A tryptophan on one of the target's helices sat in the middle of this binding site, offering a broad ring to pack against and an NH to hydrogen-bond with. The target was a ChaB family protein, and the rest of the site mixed hydrophobic side chains with lysines, glutamates and small polar residues.

Target sequence: MPYQSNDELPESVRNNLPKHAQDIYRKAFNSAWDEYKNPEDRRGNDSREEVAHKVAWSAVKNEYHKEEGEWVRDES

The starting design was an 80-residue minibinder: DNNSLKKPSKADRKRMLSIFNKTLARFKKKLPPKEFKKLSSSILVVLKNARSTSEFIRKTLDVVEDSSEAFELFMDVLEE

Computed backbone of the complex, before any changes:
Amino acid sequence: MPYQSNDELPESVRNNLPKHAQDIYRKAFNSAWDEYKNPEDRRGNDSREEVAHKVAWSAVKNEYHKEEGEWVRDES
Amino acid sequence: DNNSLKKPSKADRKRMLSIFNKTLARFKKKLPPKEFKKLSSSILVVLKNARSTSEFIRKTLDVVEDSSEAFELFMDVLEE
Repeated sequence: MPYQSNDELPESVRNNLPKHAQDIYRKAFNSAWDEYKNPEDRRGNDSREEVAHKVAWSAVKNEYHKEEGEWVRDES
Repeated sequence: DNNSLKKPSKADRKRMLSIFNKTLARFKKKLPPKEFKKLSSSILVVLKNARSTSEFIRKTLDVVEDSSEAFELFMDVLEE
């Protein structure tokens, strides 16, 4: 498992996202890491880690947006 | 050993350079010139030494750790 806790996340993620968004990032990263284990499931020459970061970032933006310099959870 | 440092593959070199150029273009448009100059210099060093796209991404994330705007711009490039 690449990230077993939020403390293992990159400093840039930990410094720039609120705690709940970090949980989303980590869970989506780990899920994508497992899903894209095989190179054949990846686009082009994307590495397993690159794909996992892309999916994690998309997952965060699916629930959060930035407002006046702050990450705010989306309301449906 | 310095001679044991792996060269990135052609595909990795192309991918890293694409990410680098797009990232710096966004940085130049959005960041103050002093911050742009500092970050671009640091990321250029990462580009020159990275052995794979994964290493380039990890080390660039380290470079942008203290700038939320730079972090977001870089992550948006990856998502493209």

Every structure and binding verdict here came from computation, not from experiment.

That tryptophan was W57, and binder helix 4 met it with F71, E72, M75, D76 and E79. The helix's acidic residues also paired with target K61 and K66. Binder helix 3 lay against target P10, S12, E49 and E50, and the loop after it reached target N15 and N16. Each variant below was made from the template, meaning the best design up to that point.

## Variant 1: E65A

E65A, in the binder loop before helix 4, was superior by the score and became the template. Alanine kept the packing on target E11 and S12 and the backbone hydrogen bonds to N15 and N16. Removing a negative charge beside target E11 may have helped, although binder D66 now sat near that glutamate while gaining a hydrogen bond to target N15.

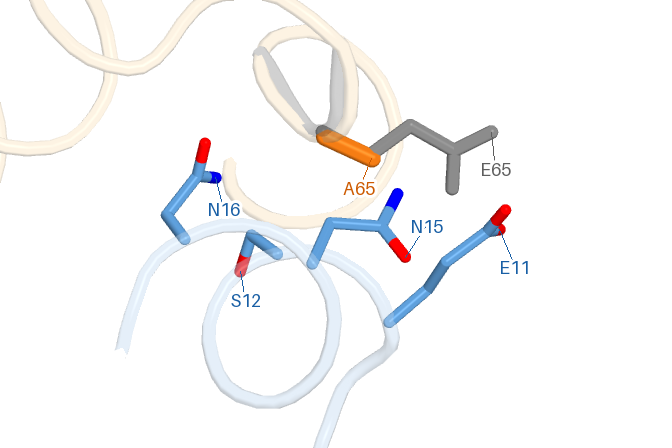
E65A beside target E11, S12, N15 and N16, with the old side chain gray, the new one orange and target residues blue. Each close-up shows one of several predicted models, with close polar atoms joined by dashes; the text follows the consensus of the predictions, so the two can differ.

## Variant 2: L61A+D76T

L61A+D76T was far inferior by the score. In the template, L61 on helix 3 rested on target P10, while D76 on helix 4 hydrogen-bonded to target W57 and formed a salt bridge with K61. The variant could not be placed reliably on the target. Lost hydrophobic bulk, lost charge or both could have been responsible.

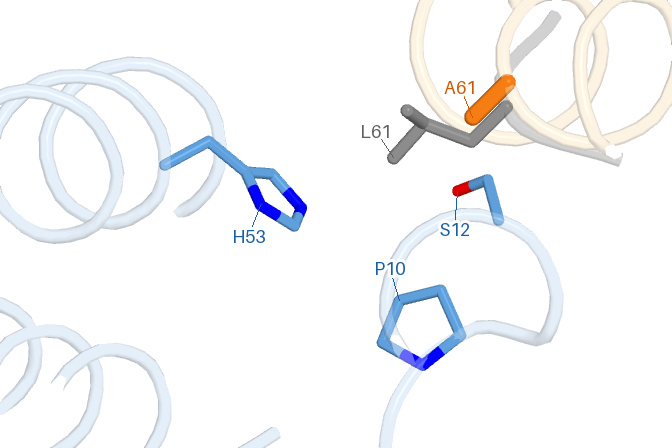
L61A with target P10, S12 and H53.

## Variant 3: D66Y+F71Y

Two tyrosines, D66Y+F71Y, gave a design far inferior by the score, with no dependable bound arrangement. Binder D66 had hydrogen-bonded to target N15, and F71 had nestled among target S12, V13, N16, L17 and W57. An added hydroxyl might have fitted poorly there, but the loop change could equally have done the damage.

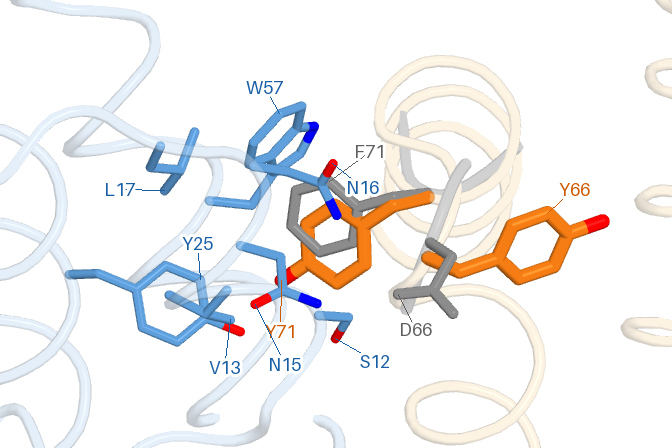
D66Y+F71Y laid onto the template's pose, near target residues including N15, N16 and W57.

## Variant 4: D66I+M75V

By the score, D66I+M75V was far inferior. Binder M75 had reached from helix 4 to target Y25, H53 and W57. Valine is shorter and less suited to a helix, and isoleucine lacks the polar side chain of D66. With no trustworthy model of this complex, either explanation remained possible.

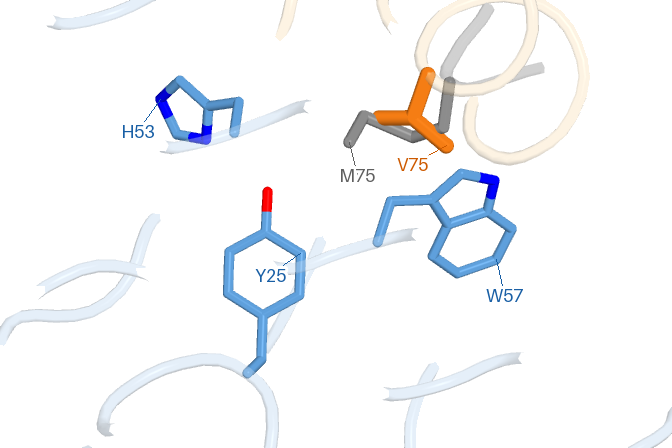
M75V facing target Y25, H53 and W57.

## Variant 5: A11S+M75W

A11S+M75W was also far inferior by the score, and yielded no convincing placement. A11 on binder helix 1 had touched target N45. Tryptophan may have been too bulky for the space that flexible M75 occupied among the target's rings, though neither replacement of that methionine was tested alone.

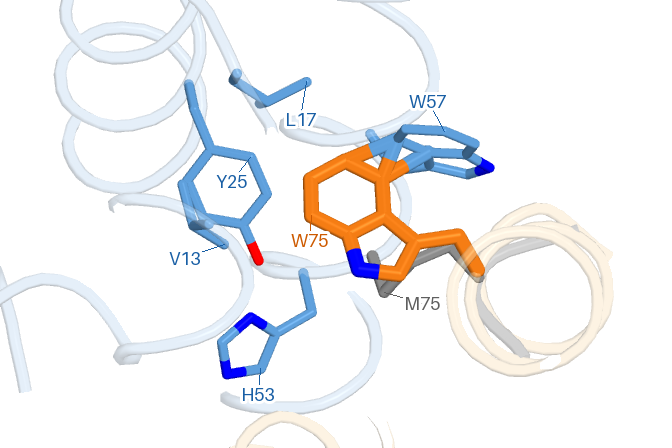
M75W among target V13, L17, Y25, H53 and W57.

## Variant 6: E69D+L78V

Shortening two helix 4 residues with E69D+L78V proved superior by the score, and both changes were carried forward. Binder E69 had lacked a steady partner, whereas D69 formed a salt bridge with target K66. Binder S68 gained a backbone hydrogen bond to the same lysine. Position 78 only grazed the target before and after, so the new links to target K66 seemed the likelier benefit, despite some lost packing by binder S68, E72 and M75.

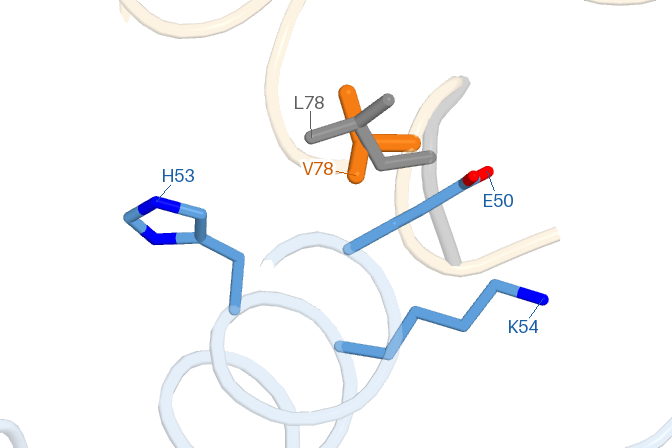
L78V near target E50, H53 and K54.

## Variant 7: E79D

E79D alone was far inferior to the new template by the score. Near the end of helix 4, E79 had packed against target W57 and S58 and formed a salt bridge with K61. Aspartate still touched target W57 and hydrogen-bonded to S58, but the bridge was gone. The charge was the same, which suggested that reach mattered.

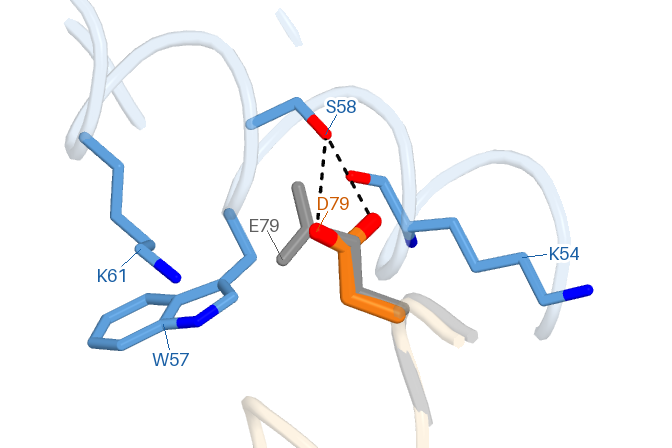
E79D with target K54, W57, S58 and K61.

## Variant 8: R15K+I57T+E72M+E79Y

R15K+I57T+E72M+E79Y came out far inferior by the score. Binder K15 preserved the salt bridge to target E50, but T57 lost its packing there, and binder S54 and R58 also shed contacts. M72 and Y79 still lay against the target, yet neither could pair with its lysines, K66 and K61. Those missing salt bridges were plausible causes, alongside the loosened helix 3.

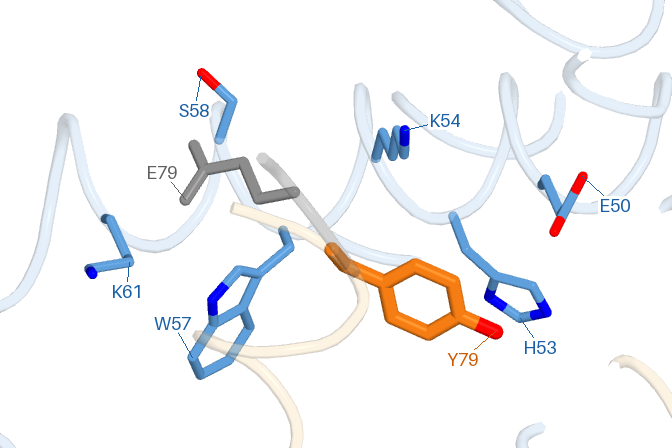
E79Y amid target residues including H53, K54, W57 and K61.

## Variant 9: A65L+E72H

The pair A65L+E72H was far inferior by the score, and its position on the target was uncertain. Leucine may have crowded the loop where A65 met target E11 and S12. Histidine, being mostly neutral, would be a poor substitute for E72 opposite target K66. The two effects could not be separated.

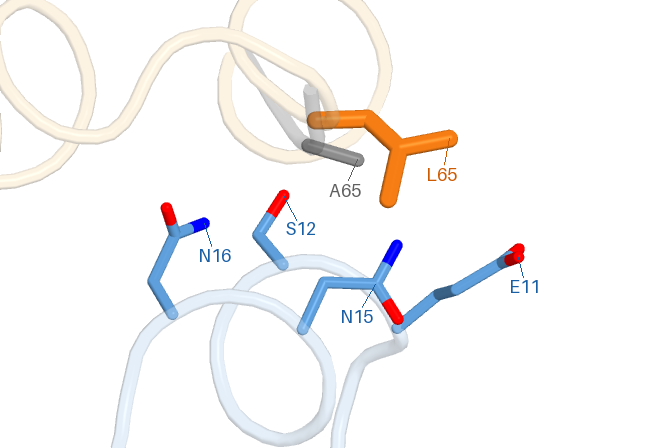
A65L beside target E11, S12, N15 and N16.

## Variant 10: E72I

On its own, E72I was far inferior by the score. Isoleucine retained the packing against target K66 and W71 and even added W57. However, target K66 lost both its salt bridge with this position and its backbone hydrogen bond with binder S68. Extra hydrophobic contact apparently could not replace those polar links.

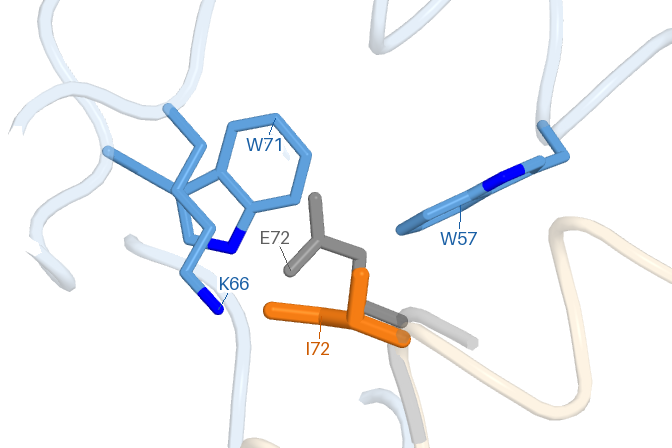
E72I with target W57, K66 and W71.

## Variant 11: L61M

L61M, on helix 3, was superior by the score and joined the template. Leucine had lain against target P10 and S12, while methionine kept P10 and exchanged S12 for H53. Its longer, unbranched chain probably spanned the gap between these two parts of the target more comfortably.

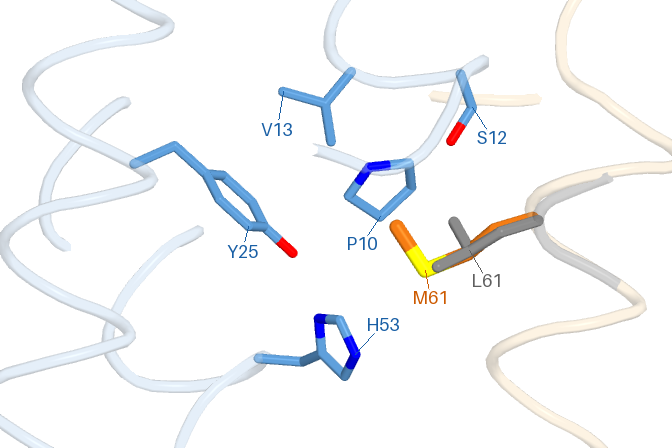
L61M among target P10, S12, V13, Y25 and H53.

## Variant 12: I19T+I57F

With I19T+I57F, the design was inferior by the score. On helix 1, position 19 gave up a faint contact with target E50. On helix 3, position 57 shifted its packing from target E50 to H53, and binder S54 stopped packing against target E49. The larger ring may have nudged the helix, but binder T53 and V78 gained contacts, so the cause was unclear.

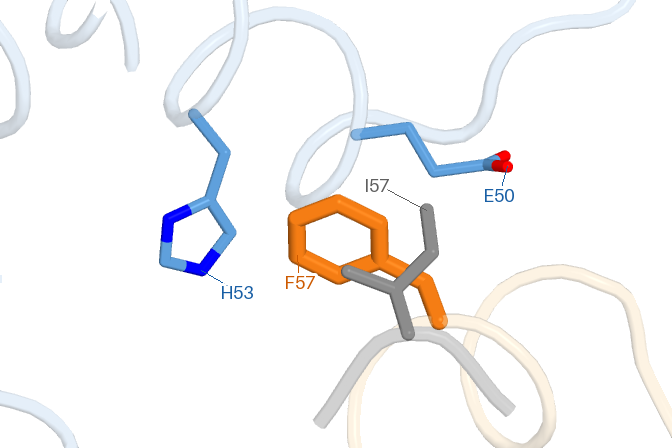
I57F next to target E50 and H53.

## Variant 13: E79F

E79F was inferior by the score. The ring lay against target H53, K54 and W57, but gave up the hydrogen bond to S58 and the salt bridge to K61. Binder E72 also lost its bridge to target K66. As with aspartate and tyrosine here, touching target W57 without pairing with K61 seemed insufficient.

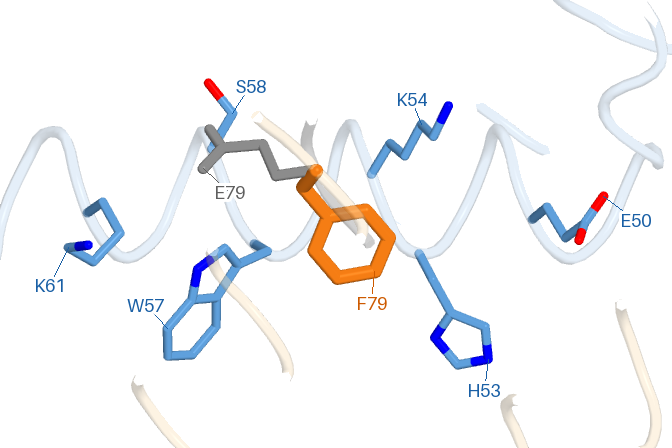
E79F with target residues including H53, K54, W57, S58 and K61.

## Variant 14: M61L+V78L

Restoring two original leucines, M61L+V78L, was inferior by the score. Position 61 went back from target H53 to S12, while position 78 remained at the fringe. Binder M75 picked up target H53, and binder E72 lost packing on target K66. The result agreed with the earlier preference for M61, without showing whether V78 mattered.

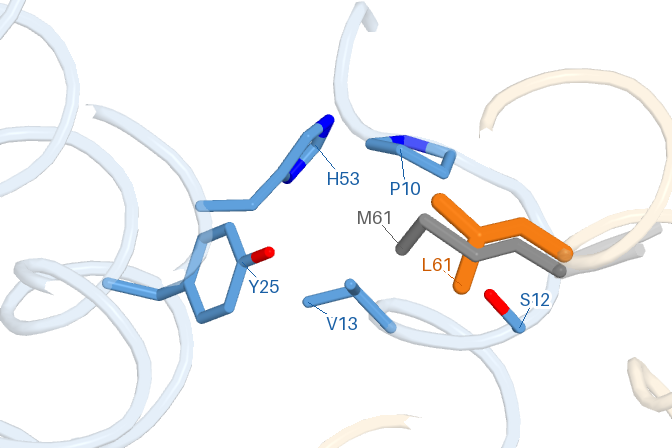
M61L among target P10, S12, V13, Y25 and H53.

## Variant 15: F71S

F71S was about level with the template by the score and was not kept. Phenylalanine's packing on target S12, V13, N16, L17 and W57 gave way to a hydrogen bond with N16, and binder M75 lost contact with target Y25. The new bond may have compensated in part, but the contacts did not explain why so much packing was dispensable.

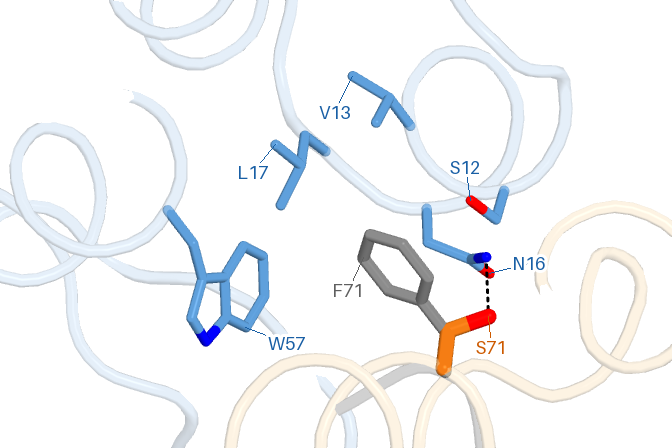
F71S facing target S12, V13, N16, L17 and W57.

## Variant 16: D1S+F27M+T53I+S54D

D1S+F27M+T53I+S54D was superior by the score, and all four changes entered the template. Binder positions 1 and 27 had no stable target contact before or after. On helix 3, I53 only brushed target S47 and E50. D54 kept serine's hydrogen bond to target S47 and its packing on E49, despite bringing like charges together. Binder I57 gained contact with target H53, hinting at a better-seated helix, but no single change could be credited.

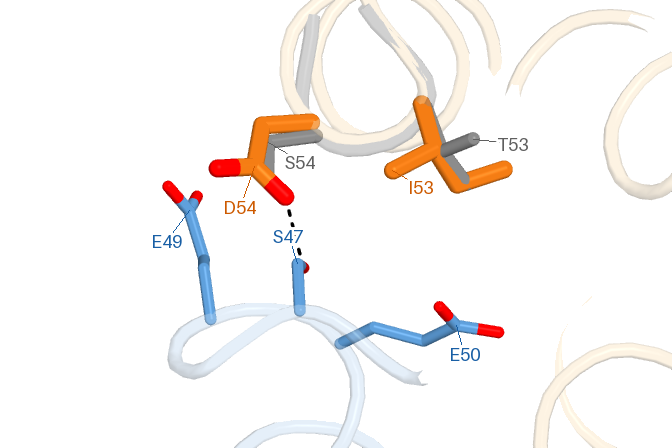
T53I+S54D beside target S47, E49 and E50.

## Variant 17: S67Y

S67Y left the design essentially unchanged by the score, so the template stayed. Serine and tyrosine alike made only glancing contact with target N16. This loop position probably pointed away from the interface, leaving the larger side chain little to do.

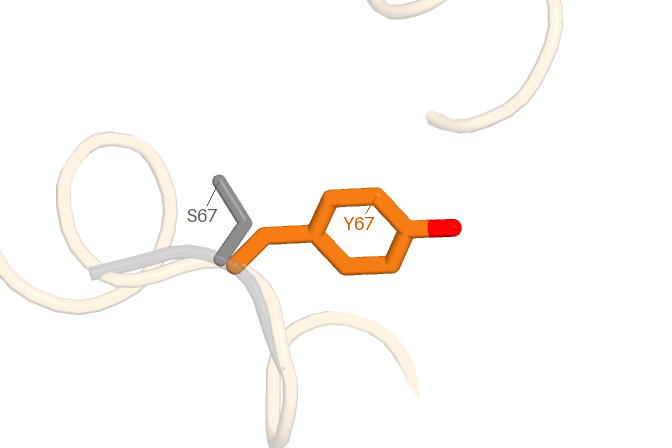
S67Y, with no target residue close enough to be drawn.

## Variant 18: A65K

By the score, A65K was comparable to the template, and it was not adopted. Lysine preserved alanine's packing and backbone hydrogen bonds and added a salt bridge with target E11. Meanwhile, binder D62 replaced D66 as the negative charge near that glutamate. Salt bridges exposed to water often contribute little, which may have been the case here.

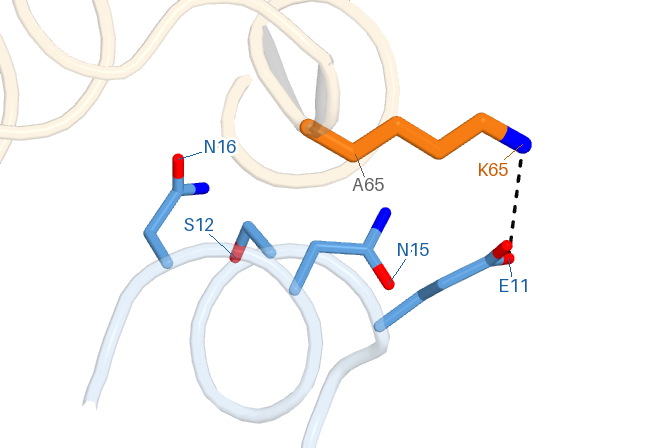
A65K beside target E11, S12, N15 and N16.

## The best design and what the target favored

Variant 16 was the best design, far superior to the start by the score and with a confidently predicted interface. It carried D1S+F27M+T53I+S54D+L61M+E65A+E69D+L78V.

Final sequence: SNNSLKKPSKADRKRMLSIFNKTLARMKKKLPPKEFKKLSSSILVVLKNARSIDEFIRKTMDVVADSSDAFELFMDVVEE

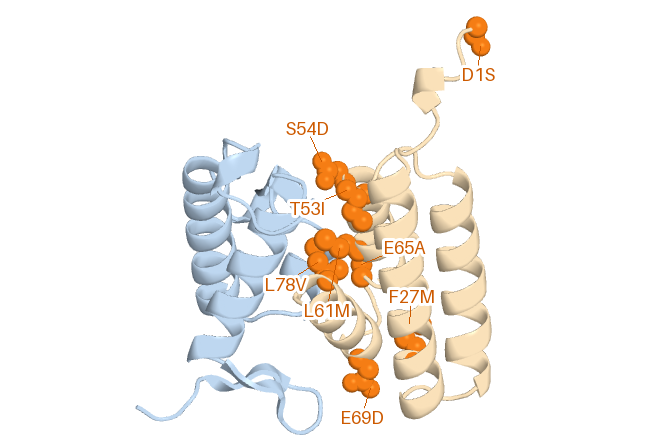
The final complex, with the target pale blue, the binder pale orange and side chains that differ from the start as orange spheres.

Above all, the predictions favored an acidic helix 4 lying across target W57 and pairing with the lysines nearby. Binder D69 and E72 engaged target K66, while binder D76 and E79 engaged target K61. Single changes gave the clearest support to glutamate at 72 and 79. Hydrophobic replacements were disfavored at both, as was the shorter aspartate at 79.

On helix 3, the predictions preferred methionine to leucine at 61, where it spanned target P10 and H53. Binder I57 and M75 supplied further packing and looked worth keeping, although they were only changed alongside other residues. Binder R15 and R58 offered positive charges to target E50 and E49, but their importance was never isolated.

In the loop, position 65 held target N15 and N16 through backbone hydrogen bonds, with alanine favored over glutamate and lysine tolerated. Binder position 67 accepted tyrosine, and 71 accepted serine despite phenylalanine's broad contact. Variants with bulky hydrophobic residues at 65 or 66 fared badly, though always with a second change present. The clearest thing to avoid, for predicted binding, was trading a salt bridge to target K61 or K66 for more hydrophobic packing.